The starting design was a 75-residue minibinder with two helices joined by a loop, set against an odorant binding protein from Liriomyza. These structures and outcomes all came from computation, not from measurement.

Target sequence: MKFITFLLCAGAALAFVQCQDMPEKMKAIKEACQVESRASEDDIKAIAQGMPATSREGKCYHACFMKKLEVLSESGKLDAVKTKAFVSTLSQGNDLTTFMDIIDNCAPIEVEANHCEAASQYADCFTTMAKDKGVKLPRL

Starting binder: SPEAEEEARLLRALIEIFKEMYRQLQEMLKEHKKEQEEEPDELNEMFIQMVKRAIRKVAKAIEALQEELEEVENQ

Both binder helices lay along the target's N-terminal helix. The first brought F18, M21 and L25 against the target's C9, A12, F16 and C19. The second made the longer contact, with E68 and E71 near the target's K2 at one end and E42, L43 and M46 at the other, reaching toward the target's M26, L90 and C-terminal tail. Each variant was compared with the reference, meaning the best design up to that point.

## Variant 1: M46I

M46I, in the binder's second helix, was favored by the calculation. Methionine had touched the target's M26, F86, L90 and L140. Isoleucine kept L90 and L140, let go of the other two and added P138. Nearby, the binder's E42 gained hydrogen bonds to the backbone of the target's A48 and R139. The shorter, branched side chain may have helped this end of the helix settle against the tail. This variant became the reference.

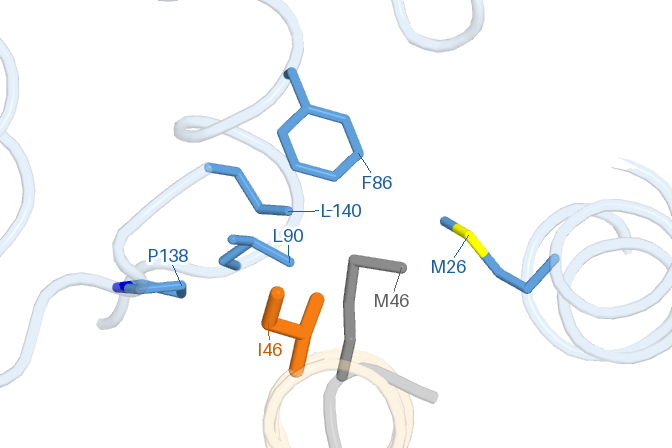
M46I beside the target's M26, F86, L90, P138 and L140, with the old side chain in gray, the new one in orange and target residues in blue. Each close-up shows one of several predicted models, with close polar atoms joined by dashes; the description keeps to bonds found in a majority of the models.

## Variant 2: L43V/A61I

The calculation strongly disfavored L43V/A61I. At binder position 43, leucine had rested against the target's F65 and L140, whereas valine met F65 and M26. Isoleucine at 61 added the target's T5 to alanine's contacts with L8 and C9. The binder's E42 lost its hydrogen bonds to A48 and R139. A poorer fit at the tail or crowding at the N-terminal helix could have been responsible, and the pair was dropped.

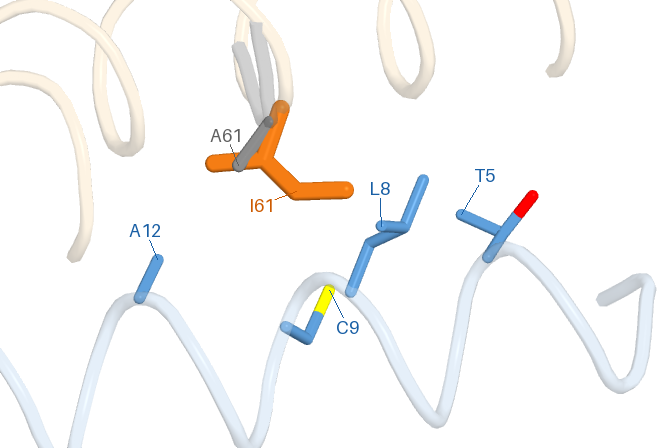
A61I with the target's T5, L8, C9 and A12.

## Variant 3: I46L/R56Q

I46L/R56Q was disfavored. Glutamine at binder position 56 preserved arginine's hydrogen bond to the target's Q92. Leucine at 46, however, held only the target's L90, giving up P138 and L140, and the binder's E42 again lost its hydrogen bonds. That pointed to the shape of residue 46 as the likelier cause, although the substitutions were not tested separately.

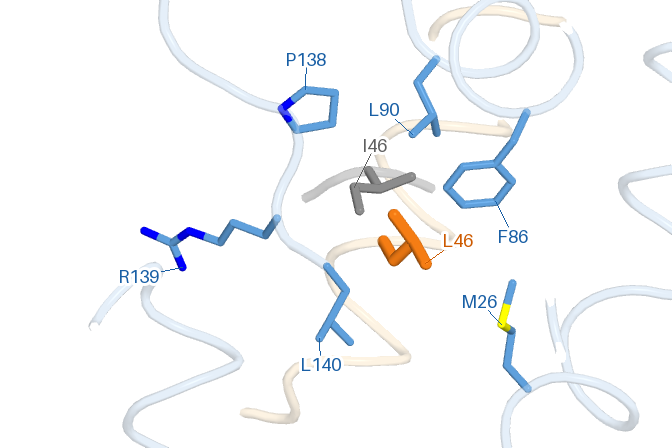
I46L among the target's M26, F86, L90, P138, R139 and L140.

## Variant 4: E71A

E71A made little difference to the calculation. Near the binder's C-terminus, glutamate had formed a salt bridge with the target's K2, and alanine found no lasting partner. Charge pairs at the edge of an interface often contribute little because water competes for both groups, which may have applied here. The reference kept E71.

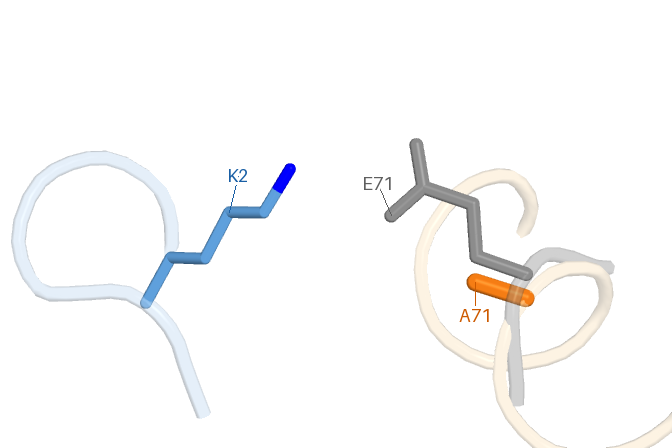
E71A and the target's K2.

## Variant 5: F47K/A54T

F47K/A54T came out about level with the reference. Lysine at binder position 47 still lay against the target's M22 and P23, as its long carbon chain allows, but lacked phenylalanine's contact with C19. Threonine at 54 extended beyond the target's A15 to F16 and C19. The changes may have offset each other or both been minor. Neither was kept.

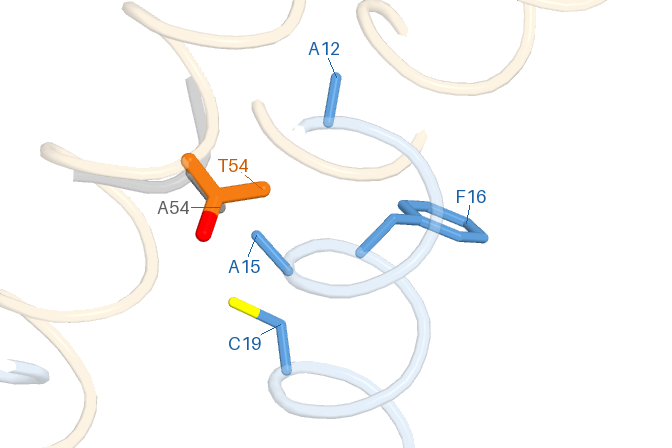
A54T next to the target's A12, A15, F16 and C19.

## Variant 6: E42W/F47M

The calculation disfavored E42W/F47M. Tryptophan at binder position 42 spread across the target's A48, F65, R139 and L140. It kept the backbone hydrogen bond with A48 and added a bond to the backbone of I47, but lost glutamate's contact with P138 and its bond to R139. Methionine at 47 retained the target's M22 and P23 without C19. Touching more of the target had not helped, though either substitution could have carried the cost.

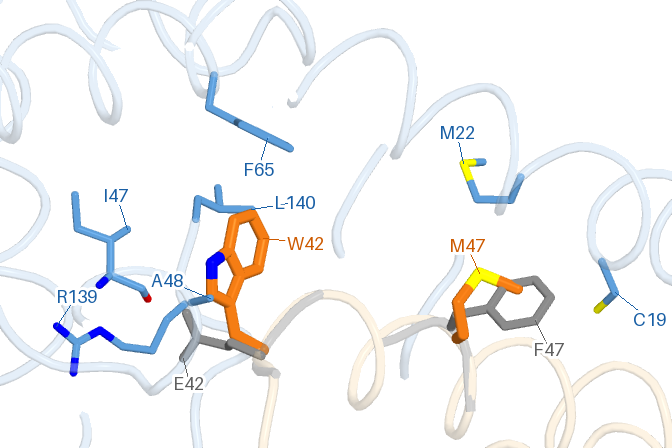
E42W/F47M with the target's C19, M22, I47, A48, F65, R139 and L140.

## Variant 7: K52H

K52H was neither favored nor disfavored. Lysine and histidine both lacked a persistent target partner at this spot on the binder's second helix, so an unchanged outcome was unsurprising. K52 stayed.

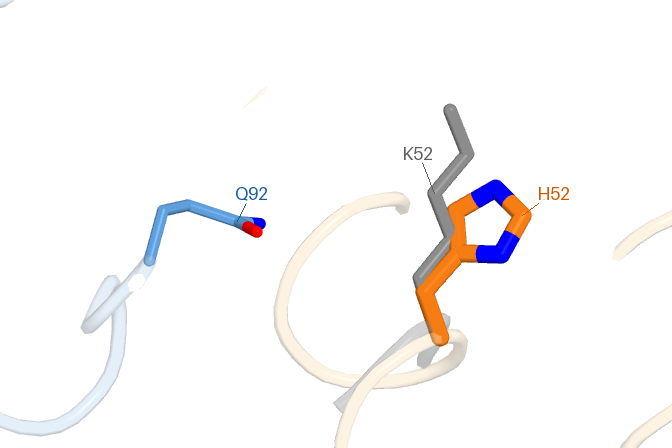
K52H shown with the target's Q92.

## Variant 8: L43I

L43I was disfavored by the calculation. The binder's leucine had reached the target's F65 and L140, while isoleucine sat against P138 and R139 instead. The neighboring E42 lost its hydrogen bonds to the target's A48 and R139, as it had in the variant containing V43. Isoleucine and valine both branch close to the backbone, and that shape apparently suited this site less well than leucine's more distant fork.

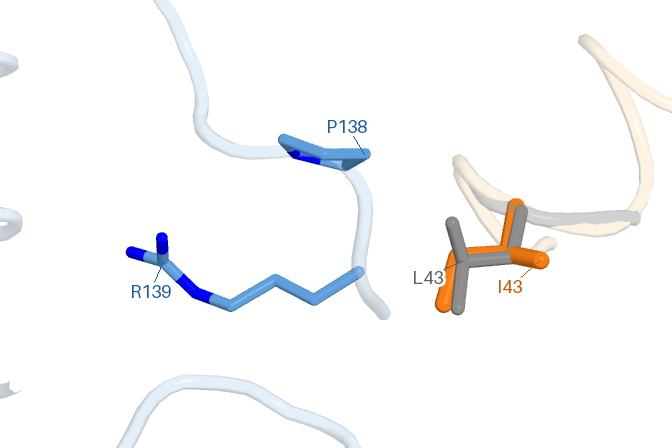
L43I near the target's P138 and R139, with the old binder laid onto the new pose.

## Variant 9: F18Y

With F18Y, the outcome hardly moved. This ring on the binder's first helix still rested on the target's C9 and A12, and the new hydroxyl could donate a hydrogen bond, with one appearing to the backbone of C9. A helical carbonyl usually has a partner already, which may explain why the addition earned so little. F18 was retained.

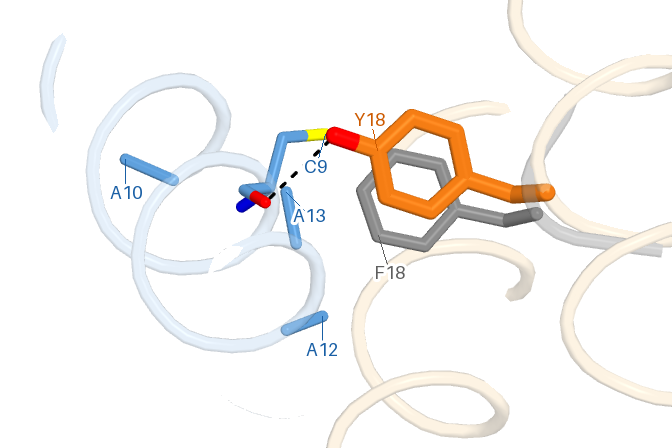
F18Y beside the target's C9, A10, A12 and A13.

## Variant 10: R56F

The calculation was indifferent to R56F. The binder's arginine had hydrogen-bonded to the target's Q92, whereas phenylalanine made no consistent contact. The binder's R53 also lost its bond to the backbone of the target's S88. Neither bond seemed essential in this design, and the reference was unchanged.

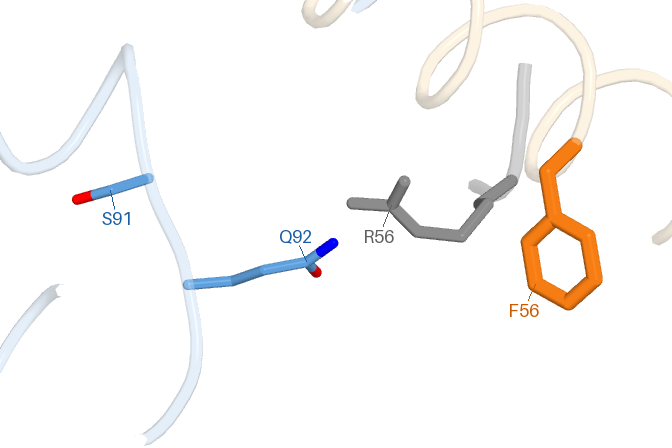
R56F with the target's S91 and Q92.

## Variant 11: F18M/K57L

F18M/K57L also finished about even. Methionine at binder position 18 kept the target's C9 but not A12, while leucine at 57 touched A12 just as lysine had. The binder's V58 also met A12, and its L14 reached the target's M1. This surface of small side chains appeared to accept several nonpolar arrangements. The pair was not carried forward.

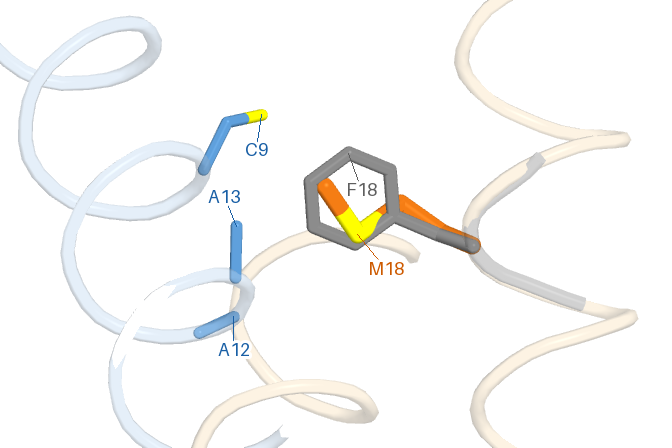
F18M against the target's C9, A12 and A13.

## Variant 12: E42N/R53N

E42N/R53N was strongly favored by the calculation. Asparagine at binder position 42 preserved the hydrogen bonds to the backbone of the target's A48 and R139 and the contact with P138, while nestling against A48 and R139 as well. At 53, arginine had bonded to the backbone of the target's S88 and touched T89 and S91. Asparagine kept all of these, added a bond to the backbone of T89 and reached L90.

A short, neutral amide can both donate and accept hydrogen bonds and has little flexibility to lose, which plausibly suited these close approaches to the target's main chain. The gain could not be divided between the two substitutions, and both entered the reference.

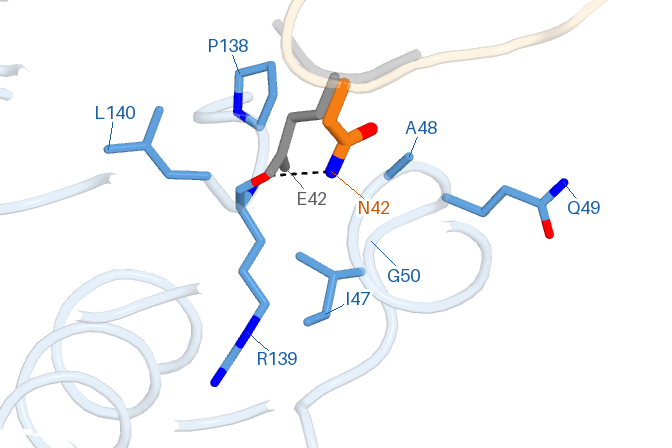
E42N amid the target's I47, A48, Q49, G50, P138, R139 and L140.

## Variant 13: M50A/R56P

M50A/R56P was disfavored. The binder's M50 had spanned the target's C19, M22, T89 and L90, but alanine reached only M22. Proline at 56 merely grazed the target's Q92, and the salt bridge from the binder's D41 to the target's K30 disappeared. Removing a central hydrophobic side chain probably left a gap, while proline, lacking a backbone NH, may have strained the helix. Either could account for the result.

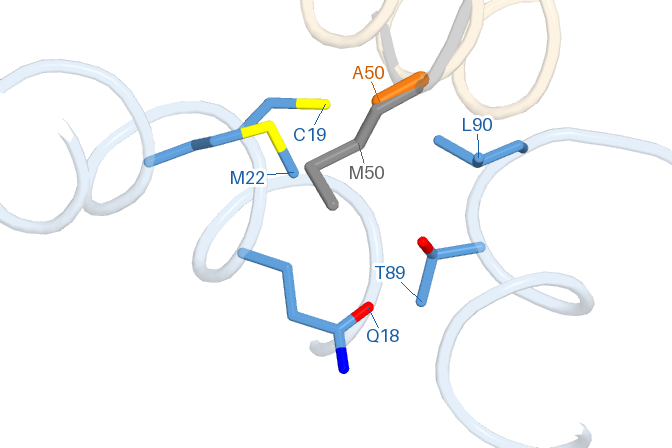
M50A with the target's Q18, C19, M22, T89 and L90.

## Variant 14: N42W

On its own, N42W was disfavored by the calculation. Tryptophan maintained the hydrogen bonds to the target's A48 and R139 and added contacts with I47, F65 and L140, but lost P138. The binder's I46 also parted from the target's F86 and L140. Together with the earlier tryptophan variant, this suggested that a bulky ring at 42 disturbed the surrounding fit. N42 remained.

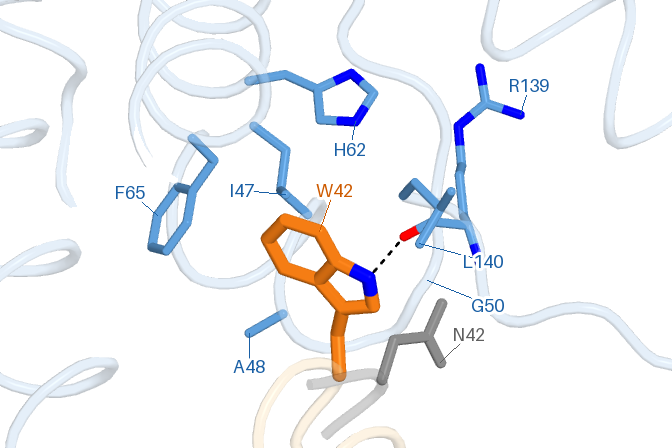
N42W among the target's I47, A48, G50, H62, F65, R139 and L140.

## Variant 15: Q49M/K60A

The calculation favored Q49M/K60A. The binder's Q49 had only brushed the target's L90, whereas methionine settled against L90, F99 and P138. Alanine at 60 gave up most of lysine's contact with the target's L8, and the binder's E45 gained a salt bridge to the target's K136. Filling a hydrophobic patch with a flexible, nonpolar side chain was the most evident explanation, though M49 was never tested alone. Both substitutions were carried forward.

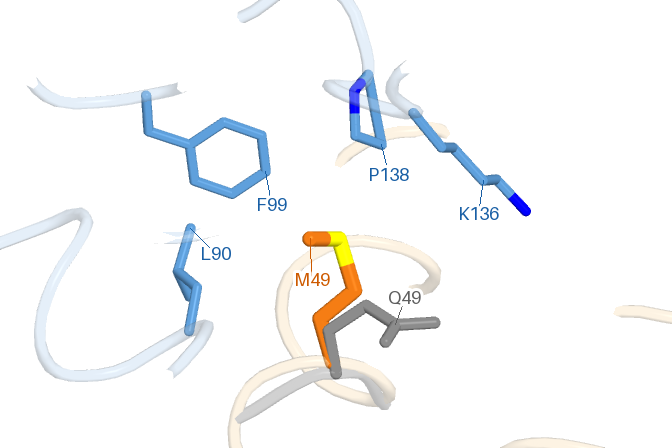
Q49M beside the target's L90, F99, K136 and P138.

## Variant 16: I46M/R56K

I46M/R56K left the outcome essentially unchanged. Back at binder position 46, methionine now touched the same target residues as isoleucine: F86, L90, P138 and L140. Lysine at 56 leaned on the target's Q92, which arginine had only skimmed, and the binder's N53 gained a hydrogen bond to Q92. Isoleucine's earlier advantage may therefore have depended on its surroundings, or K56 may have masked a difference. The reference stood.

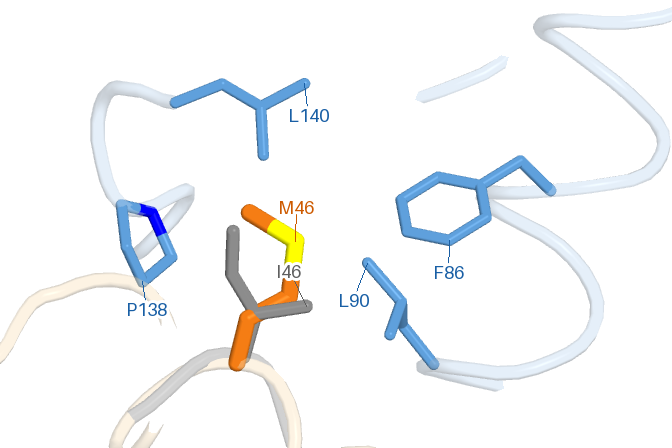
I46M with the target's F86, L90, P138 and L140.

## The final design

The best design overall was variant 15, which carried E42N/M46I/Q49M/R53N/K60A. The calculation favored it by a wide margin over the start and predicted its interface with confidence.

Final binder: SPEAEEEARLLRALIEIFKEMYRQLQEMLKEHKKEQEEEPDNLNEIFIMMVKNAIRKVAAAIEALQEELEEVENQ

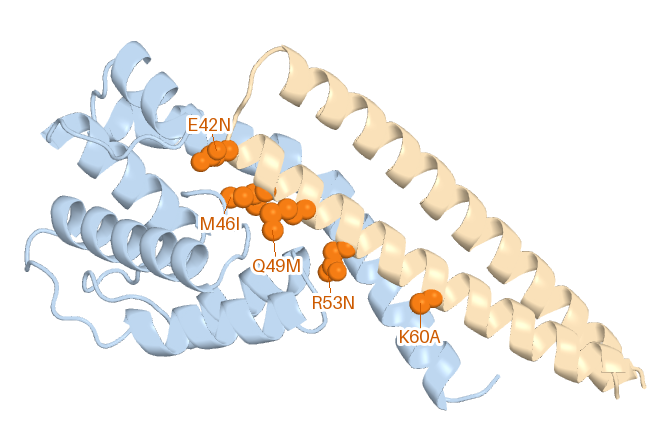
The whole final complex, with the target in pale blue, the binder in pale orange and side chains that differ from the start as orange spheres.

## What this target wants

The predictions favored a hydrophobic core at the start of the binder's second helix. Leucine at 43 met the target's F65 and L140, and isoleucine at 46 met F86, L90, P138 and L140, with methionine a workable alternative in the later setting. Methionines at 49 and 50 extended the core toward the target's F99 and M22. On either side, the favored design placed asparagines at 42 and 53, where they hydrogen-bonded to the target's backbone.

Along the target's N-terminal helix, the binder's M21, L25, M28 and L65 supplied nonpolar contacts, though they were never varied. Binder positions 18, 52 and 71 tolerated the changes tried, and 56 accepted phenylalanine.

The predictions argued against tryptophan at 42 and side chains branched near the backbone at 43. Leucine at 46, isoleucine at 61, alanine at 50 and proline at 56 also deserve caution, although each appeared only within a disfavored pair. Overall, the calculation preferred a close fit around the target's L90 and C-terminal tail to extra bulk or added contacts at the edges.